# Designing an antibody Fv against a KilA-N domain protein

The target is a KilA-N domain-containing protein from Escherichia coli.

Target sequence: MTMSQLEALPIVIEGHSFICNDHRMWNLNEIHRVLGLPASKMPSEWNNKIRTQLDRSGNFRTVNGDGGGTWATEAGAVAYAMWVSTDFYLMVINAFIINPQVFLYVSCCL

Starting Fv, with heavy (H:) and light (L:) chains each numbered sequentially: VH: EVQLVESGGGLVQPGGSLRLSCAASGFSFSSNSSHWVRQSPGKGLEWVARILTGLGFTRYADSVKGRFTISADTSKNTAYLQMNSLRAEDTAIYYCSRNSAKTGRALAYWGQGTLVTVSS VL: DIQMTQSPILLSASVGDRVTITCRASQDISNEVAWYQQRTNGSPRLLIYSASKLQSGVPSRFSGSRSGTDFTLTISSLQPEDIADYYCQQEYTLPYTFGAGTKVEIK

All structures and binding effects described here are computed, and none has been tested by experiment.

## Round 1

H:Ser33 hydrogen-bonds to target His16, H:Arg59 grazes target Gly36 and Leu37, and H:Arg105 lies against target His16 and Val34, near Arg33. What happens with H:Ser33Asp, H:Arg59Lys and H:Arg105Gln?

The modelled interaction gets much weaker, and the starting design remains the current lead. No reliable binding arrangement emerges. Burying a charge at H:33 may be costly, though the mutations cannot be judged separately.

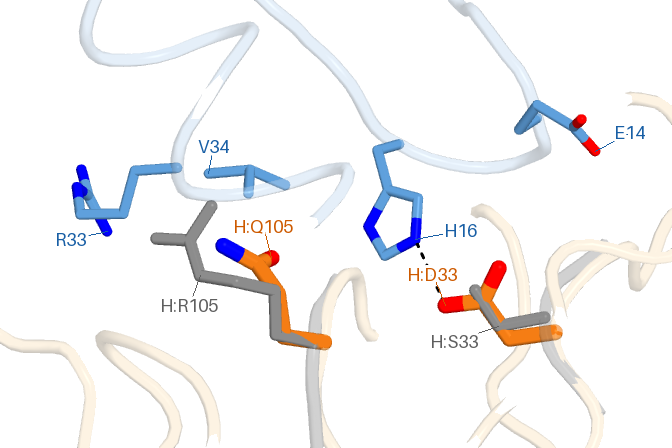
H:Arg105Gln and H:Ser33Asp, with old side chains gray, new ones orange, and target Glu14, His16, Arg33 and Val34 blue. Throughout, dashed lines are the polar contacts of just the one model drawn; some don't hold up in repeat predictions, and the text doesn't count them.

## Round 2

H:Leu55 nestles among target Glu14, Asp87, Phe88 and Met91, its backbone hydrogen-bonded to Glu14. H:Arg105 and L:Asp28 sit near like charges, target Arg33 and Asp66 respectively. How do H:Leu55His, H:Arg105Tyr and L:Asp28Ile fare?

They score far below the current lead, with the Fv's placement uncertain. Any relief of repulsion is perhaps outweighed by putting polar histidine against phenylalanine and methionine.

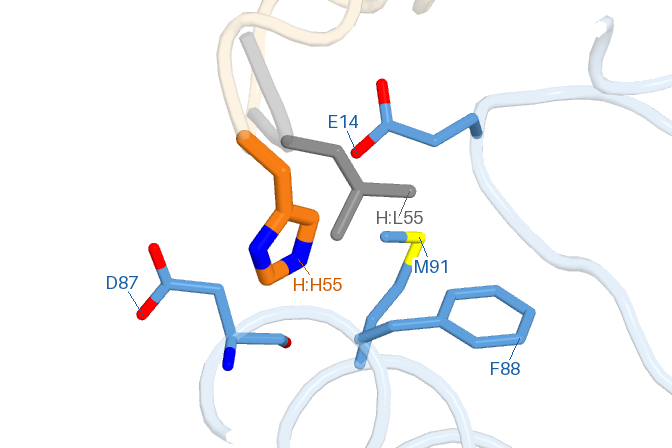
H:Leu55His beside target Glu14, Asp87, Phe88 and Met91.

## Round 3

H:Leu52 contacts target Glu14 and Leu35, while H:Phe57 covers target Leu37, Pro38 and Val84. L:Tyr92 meets target Arg33 through packing and a backbone hydrogen bond. What follows from H:Leu52Arg, H:Phe57Val and L:Tyr92Gln?

The predicted loss is large. The new contacts are unresolved, but adding a charge and removing aromatic surface plausibly spoils the hydrophobic fit.

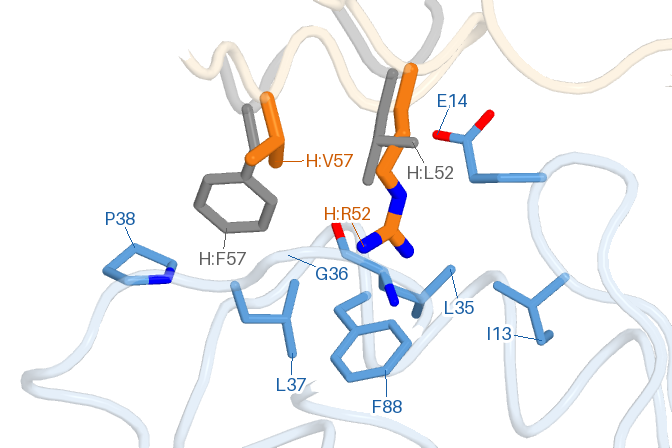
H:Leu52Arg and H:Phe57Val overlaid on the earlier pose, near target Glu14, Leu35, Leu37 and Pro38.

## Round 4

The backbone of H:Asn32 hydrogen-bonds to target Glu14, which H:Leu52 also touches, and H:Asn99 bonds to the backbone of target Gly15. Where do H:Asn32Tyr, H:Leu52Trp and H:Asn99Gly take the design?

They are predicted to weaken binding greatly, leaving no dependable model of the complex. Tryptophan may crowd the leucine's site, and glycine has no side chain to offer the target loop.

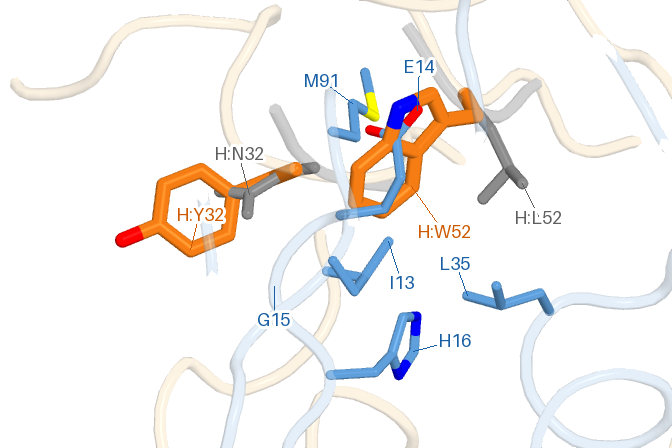
H:Leu52Trp and H:Asn32Tyr overlaid on the earlier pose, near target Glu14, Gly15 and Leu35.

## Round 5

H:Leu55 rests against target Phe88 and Met91, H:Arg105 against target His16 and Val34, and L:Tyr92 against target Arg33. What is the effect of H:Leu55Tyr, H:Arg105Gln and L:Tyr92Trp?

This variant scores far below the starting design. Its docking is unsettled, so poor accommodation of the larger rings is only a possible explanation.

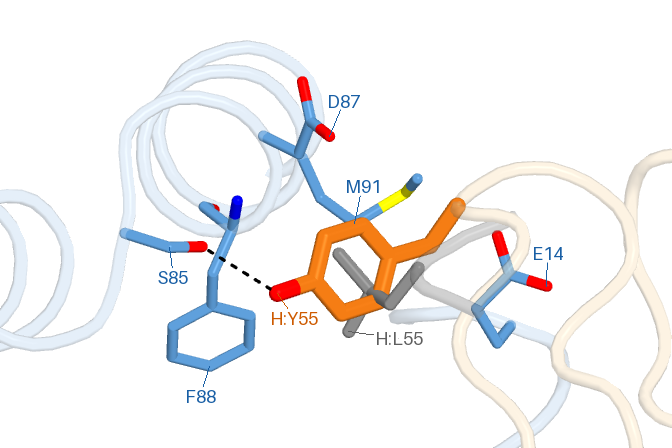
H:Leu55Tyr with target Glu14, Asp87, Phe88 and Met91.

## Round 6

H:Ser33 and H:Asn99 hydrogen-bond to target His16 and Gly15 respectively, H:Arg105 lies near target Arg33, and L:Glu91 makes no lasting contact. What comes of H:Ser33Pro, H:Asn99Ile, H:Arg105Gln and L:Glu91Gly?

The modelled interaction gets stronger, and all four mutations enter the current lead. H:Pro33 rests on target Glu14, and H:Ile99 on target Gly15 and His16. H:Gln105 keeps the contacts with target His16 and Val34 without bringing a positive charge near Arg33.

Nonpolar packing and reduced repulsion may repay the lost hydrogen bonds. No single mutation can claim the gain, and the same glutamine appears in the predicted losses of rounds 1 and 5.

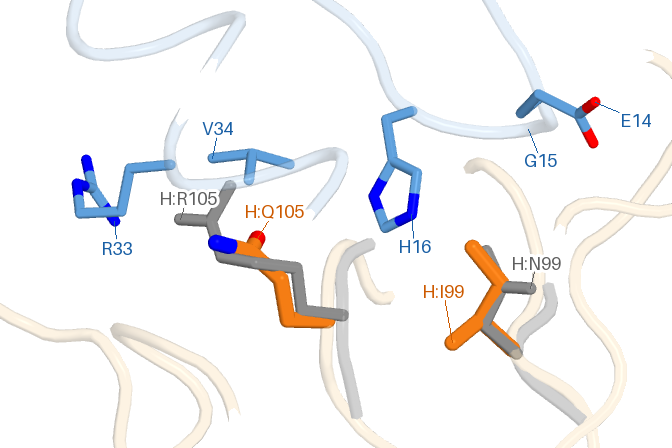
H:Arg105Gln and H:Asn99Ile with target Gly15, His16, Arg33 and Val34.

## Round 7

H:Leu52, H:Leu55 and H:Phe57 cover a surface including target Leu35, Leu37 and Phe88, while H:Ala101 just reaches target Gly15. How does the design respond to H:Leu52Asn, H:Leu55Phe, H:Phe57Tyr and H:Ala101Val?

A large predicted loss results, with no trustworthy pose. Altering the shape or polarity of three neighboring hydrophobic residues probably disrupts their joint fit.

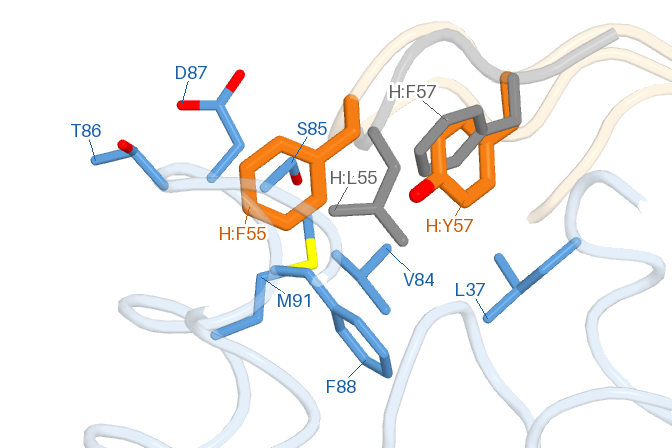
H:Leu55Phe and H:Phe57Tyr overlaid on the earlier pose, near target Leu37, Val84, Phe88 and Met91.

## Round 8

In the current lead, H:Ser28 has no persistent target contact, H:Asn32 only brushes target Glu14 and Gly15, and H:Ala101 skims Gly15. What do H:Ser28Asp, H:Asn32Thr and H:Ala101Val do?

They are predicted to strengthen binding, and all three are carried forward. H:Val101 sits against target Val12 and Gly15. H:Asp28 and H:Thr32 engage no more than their predecessors, and H:Pro33 loses its packing with target Glu14. Valine's added hydrophobic reach is a plausible contributor, although it is not tested alone and does not rescue round 7.

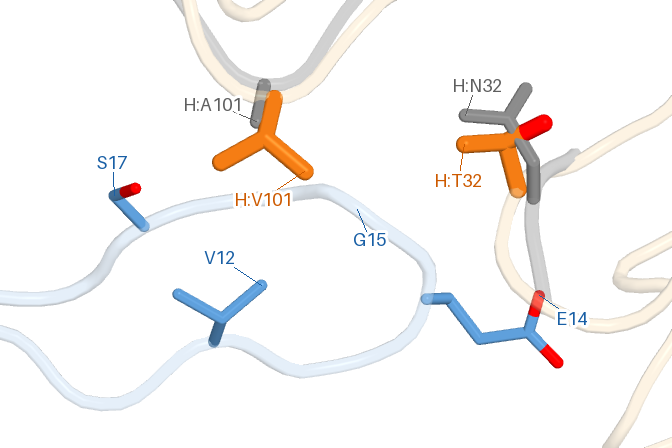
H:Ala101Val and H:Asn32Thr with target Val12, Glu14, Gly15 and Ser17.

## Round 9

H:Leu52 touches target Glu14 and Leu35, H:Ile99 target Gly15 and His16, and L:Thr93 target Arg33. H:Arg59 grazes target Gly36 and Leu37. What should we expect from H:Leu52Lys, H:Arg59Thr, H:Ile99Ser and L:Thr93Leu?

The modelled interaction becomes far weaker and its geometry unclear. Lysine and serine both replace nonpolar packing residues, which may undermine two parts of the interface at once.

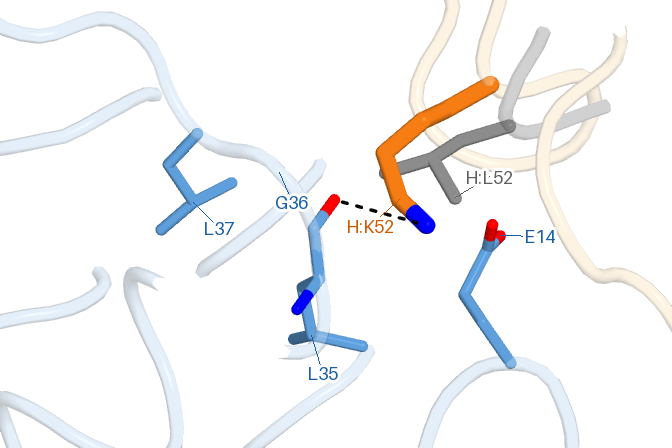
H:Leu52Lys beside target Glu14, Leu35, Gly36 and Leu37.

## Round 10

H:Leu52 and H:Leu55 both lean on target Glu14 and nearby hydrophobic residues, and L:Tyr92 on target Arg33. How do H:Leu52Ile, H:Leu55Ser and L:Tyr92Met compare?

They score far below the current lead and yield no convincing complex. Serine is probably too small and polar to replace leucine, and isoleucine's different branching may also matter.

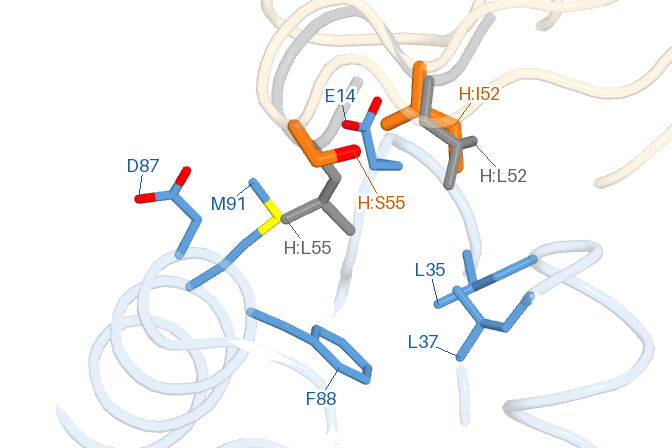
H:Leu55Ser and H:Leu52Ile overlaid on the earlier pose, near target Glu14, Leu35, Phe88 and Met91.

## Round 11

H:Leu52 meets target Glu14 and Leu35, and H:Val101 target Val12 and Gly15. H:Gly104 and L:Leu94 lightly touch target His16 and Gly36 respectively. What happens with H:Leu52Glu, H:Val101Ala, H:Gly104Ala and L:Leu94Val?

Binding is predicted to weaken sharply. The Fv cannot be placed reliably, but glutamate could repel target Glu14, and alanine likely gives up the reach to Val12.

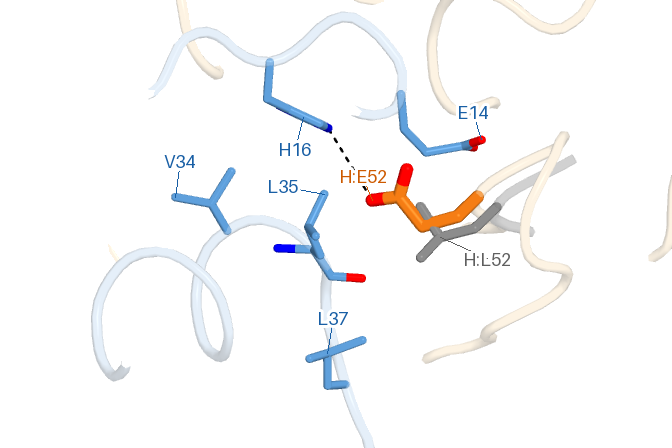
H:Leu52Glu with target Glu14, His16, Leu35 and Leu37.

## Round 12

The backbone of H:Thr53 hydrogen-bonds to target Glu14, next to H:Leu52. H:Val101 contacts target Val12 and Gly15, and L:Tyr92 target Arg33. Which way do H:Leu52Ile, H:Thr53Tyr, H:Val101Asn and L:Tyr92Gln move the prediction?

They bring a large predicted loss. Polar asparagine may suit target Val12 poorly, but there are no dependable contacts to identify the cause.

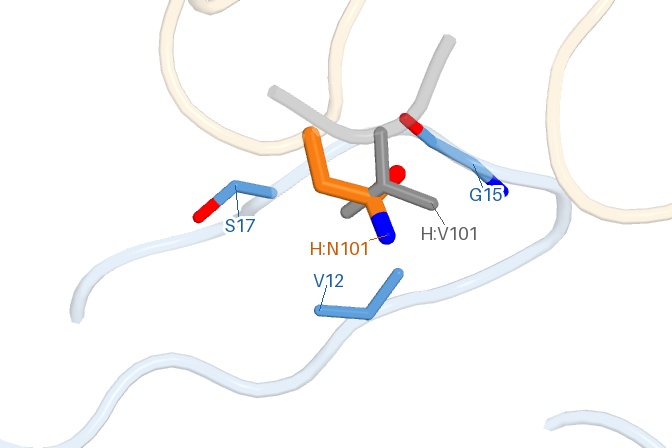
H:Val101Asn beside target Val12, Gly15 and Ser17.

## Round 13

H:Ser31 and H:Gly54 use their backbones to hydrogen-bond to target Gly15 and Glu14 respectively, while H:Val101 covers target Val12 and Gly15. What results from H:Ser31Tyr, H:Gly54Arg and H:Val101Trp?

The variant scores below the current lead. Both backbone bonds survive and H:Arg54 gains contact with target Met91, but H:Trp101 retains only target Gly15. Losing Val12 may outweigh the new contact, although any of the three bulkier residues could contribute.

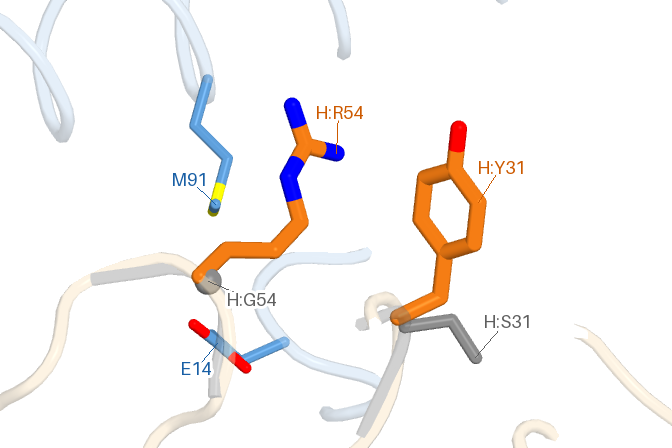
H:Gly54Arg and H:Ser31Tyr with target Glu14 and Met91.

## Round 14

H:Arg50 hydrogen-bonds to the backbone of target Leu35, while H:Ser31 and H:Gly54 hold target Gly15 and Glu14. How do H:Ser31Asn, H:Arg50Phe and H:Gly54Tyr perform?

The modelled interaction gets much weaker, with no well-defined orientation. Phenylalanine cannot supply arginine's side-chain hydrogen bond, and replacing glycine may strain the binder's loop.

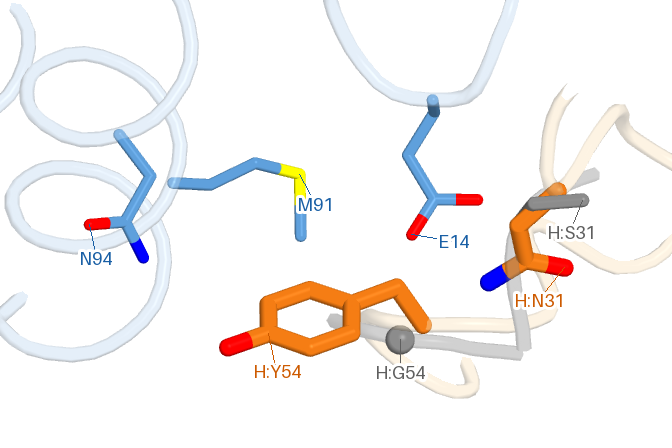
H:Gly54Tyr and H:Ser31Asn with target Glu14, Met91 and Asn94.

## Round 15

H:Arg50 and H:Leu52 both engage target Leu35. H:Pro33 now only skims target Glu14 and His16, as L:Leu94 does target Gly36. What follows from H:Pro33Ala, H:Arg50Ser, H:Leu52Trp and L:Leu94Val?

The predicted loss is steep and the pose doubtful. A short serine and a bulky tryptophan could together undo the hold on target Leu35.

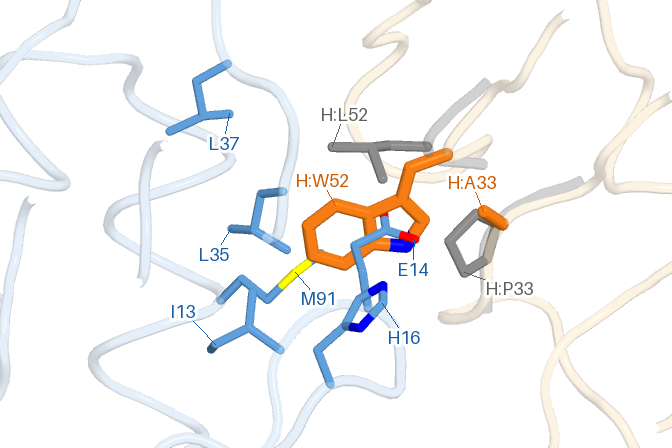
H:Leu52Trp and H:Pro33Ala overlaid on the earlier pose, near target Glu14, His16 and Leu35.

## Round 16

H:Thr32 and H:Pro33 brush the target around Glu14, H:Phe57 covers target Leu37, Pro38 and Val84, and L:Tyr92 lies along target Arg33. What do H:Thr32Tyr, H:Pro33Lys, H:Phe57Tyr and L:Tyr92Ala bring?

They score far below the current lead, and the interface is unresolved. Crowding near target Glu14, a hydroxyl on a nonpolar patch and lost packing at target Arg33 are all possible causes.

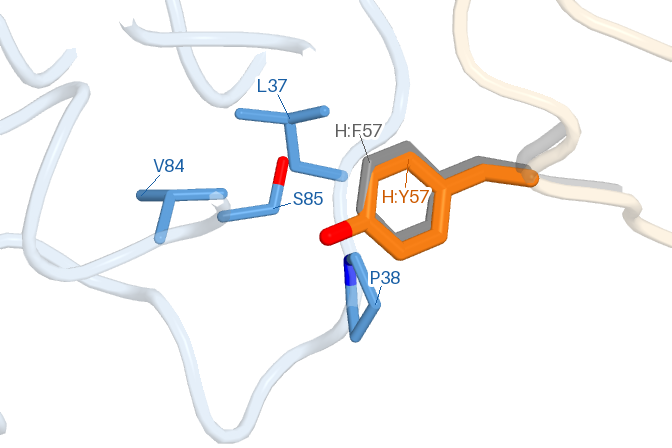
H:Phe57Tyr with target Leu37, Pro38, Val84 and Ser85.

## Round 17

H:Pro33 grazes target Glu14 and His16, H:Arg50 bonds to target Leu35, and H:Leu55 sits among target Glu14, Asp87, Phe88 and Met91. How do H:Pro33Asn, H:Arg50Ser and H:Leu55Arg fare?

They are predicted to weaken binding greatly, and no credible arrangement appears. Despite the nearby acidic residues, H:55 may need hydrophobic fit more than positive charge, and serine at H:50 is probably too short to keep the hydrogen bond.

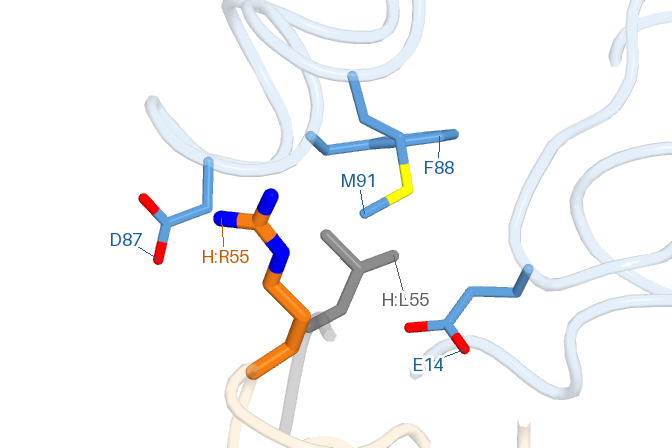
H:Leu55Arg overlaid on the earlier pose, near target Glu14, Asp87, Phe88 and Met91.

## What the target wants from a binder

The best design is the one from round 8, which scores far above the start and has a confidently predicted interface. It carries H:Ser28Asp, H:Asn32Thr, H:Ser33Pro, H:Asn99Ile, H:Ala101Val, H:Arg105Gln and L:Glu91Gly.

Final sequence: VH: EVQLVESGGGLVQPGGSLRLSCAASGFDFSSTPSHWVRQSPGKGLEWVARILTGLGFTRYADSVKGRFTISADTSKNTAYLQMNSLRAEDTAIYYCSRISVKTGQALAYWGQGTLVTVSS VL: DIQMTQSPILLSASVGDRVTITCRASQDISNEVAWYQQRTNGSPRLLIYSASKLQSGVPSRFSGSRSGTDFTLTISSLQPEDIADYYCQQGYTLPYTFGAGTKVEIK

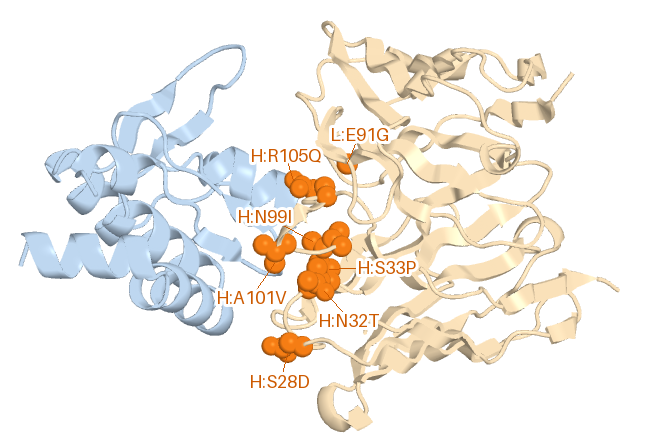
The final complex, with the target pale blue, the binder pale orange and side chains that differ from the start as orange spheres.

The predictions favor a hydrophobic CDR-H2: H:Leu52 against target Glu14 and Leu35, H:Leu55 against target Phe88 and Met91, and H:Phe57 over target Leu37, Pro38 and Val84. Hydrogen bonds surround this core. The backbones of H:Thr53, H:Gly54 and H:Leu55 hold target Glu14, H:Ser31 pairs backbones with target Gly15, and H:Arg50 reaches the backbone of target Leu35.

In CDR-H3, they favor branched nonpolar residues, H:Ile99 and H:Val101, along target Val12, Gly15 and His16, with neutral H:Gln105 on target His16 and Val34. The light chain contributes L:Tyr92 and L:Thr93 against target Arg33.

The predictions discourage charged, polar or bulkier replacements for H:Leu52 and H:Leu55, a positive charge beside target Arg33, and giving up H:Arg50, H:Phe57 or L:Tyr92. Because every round combines mutations, each of these preferences remains an inference.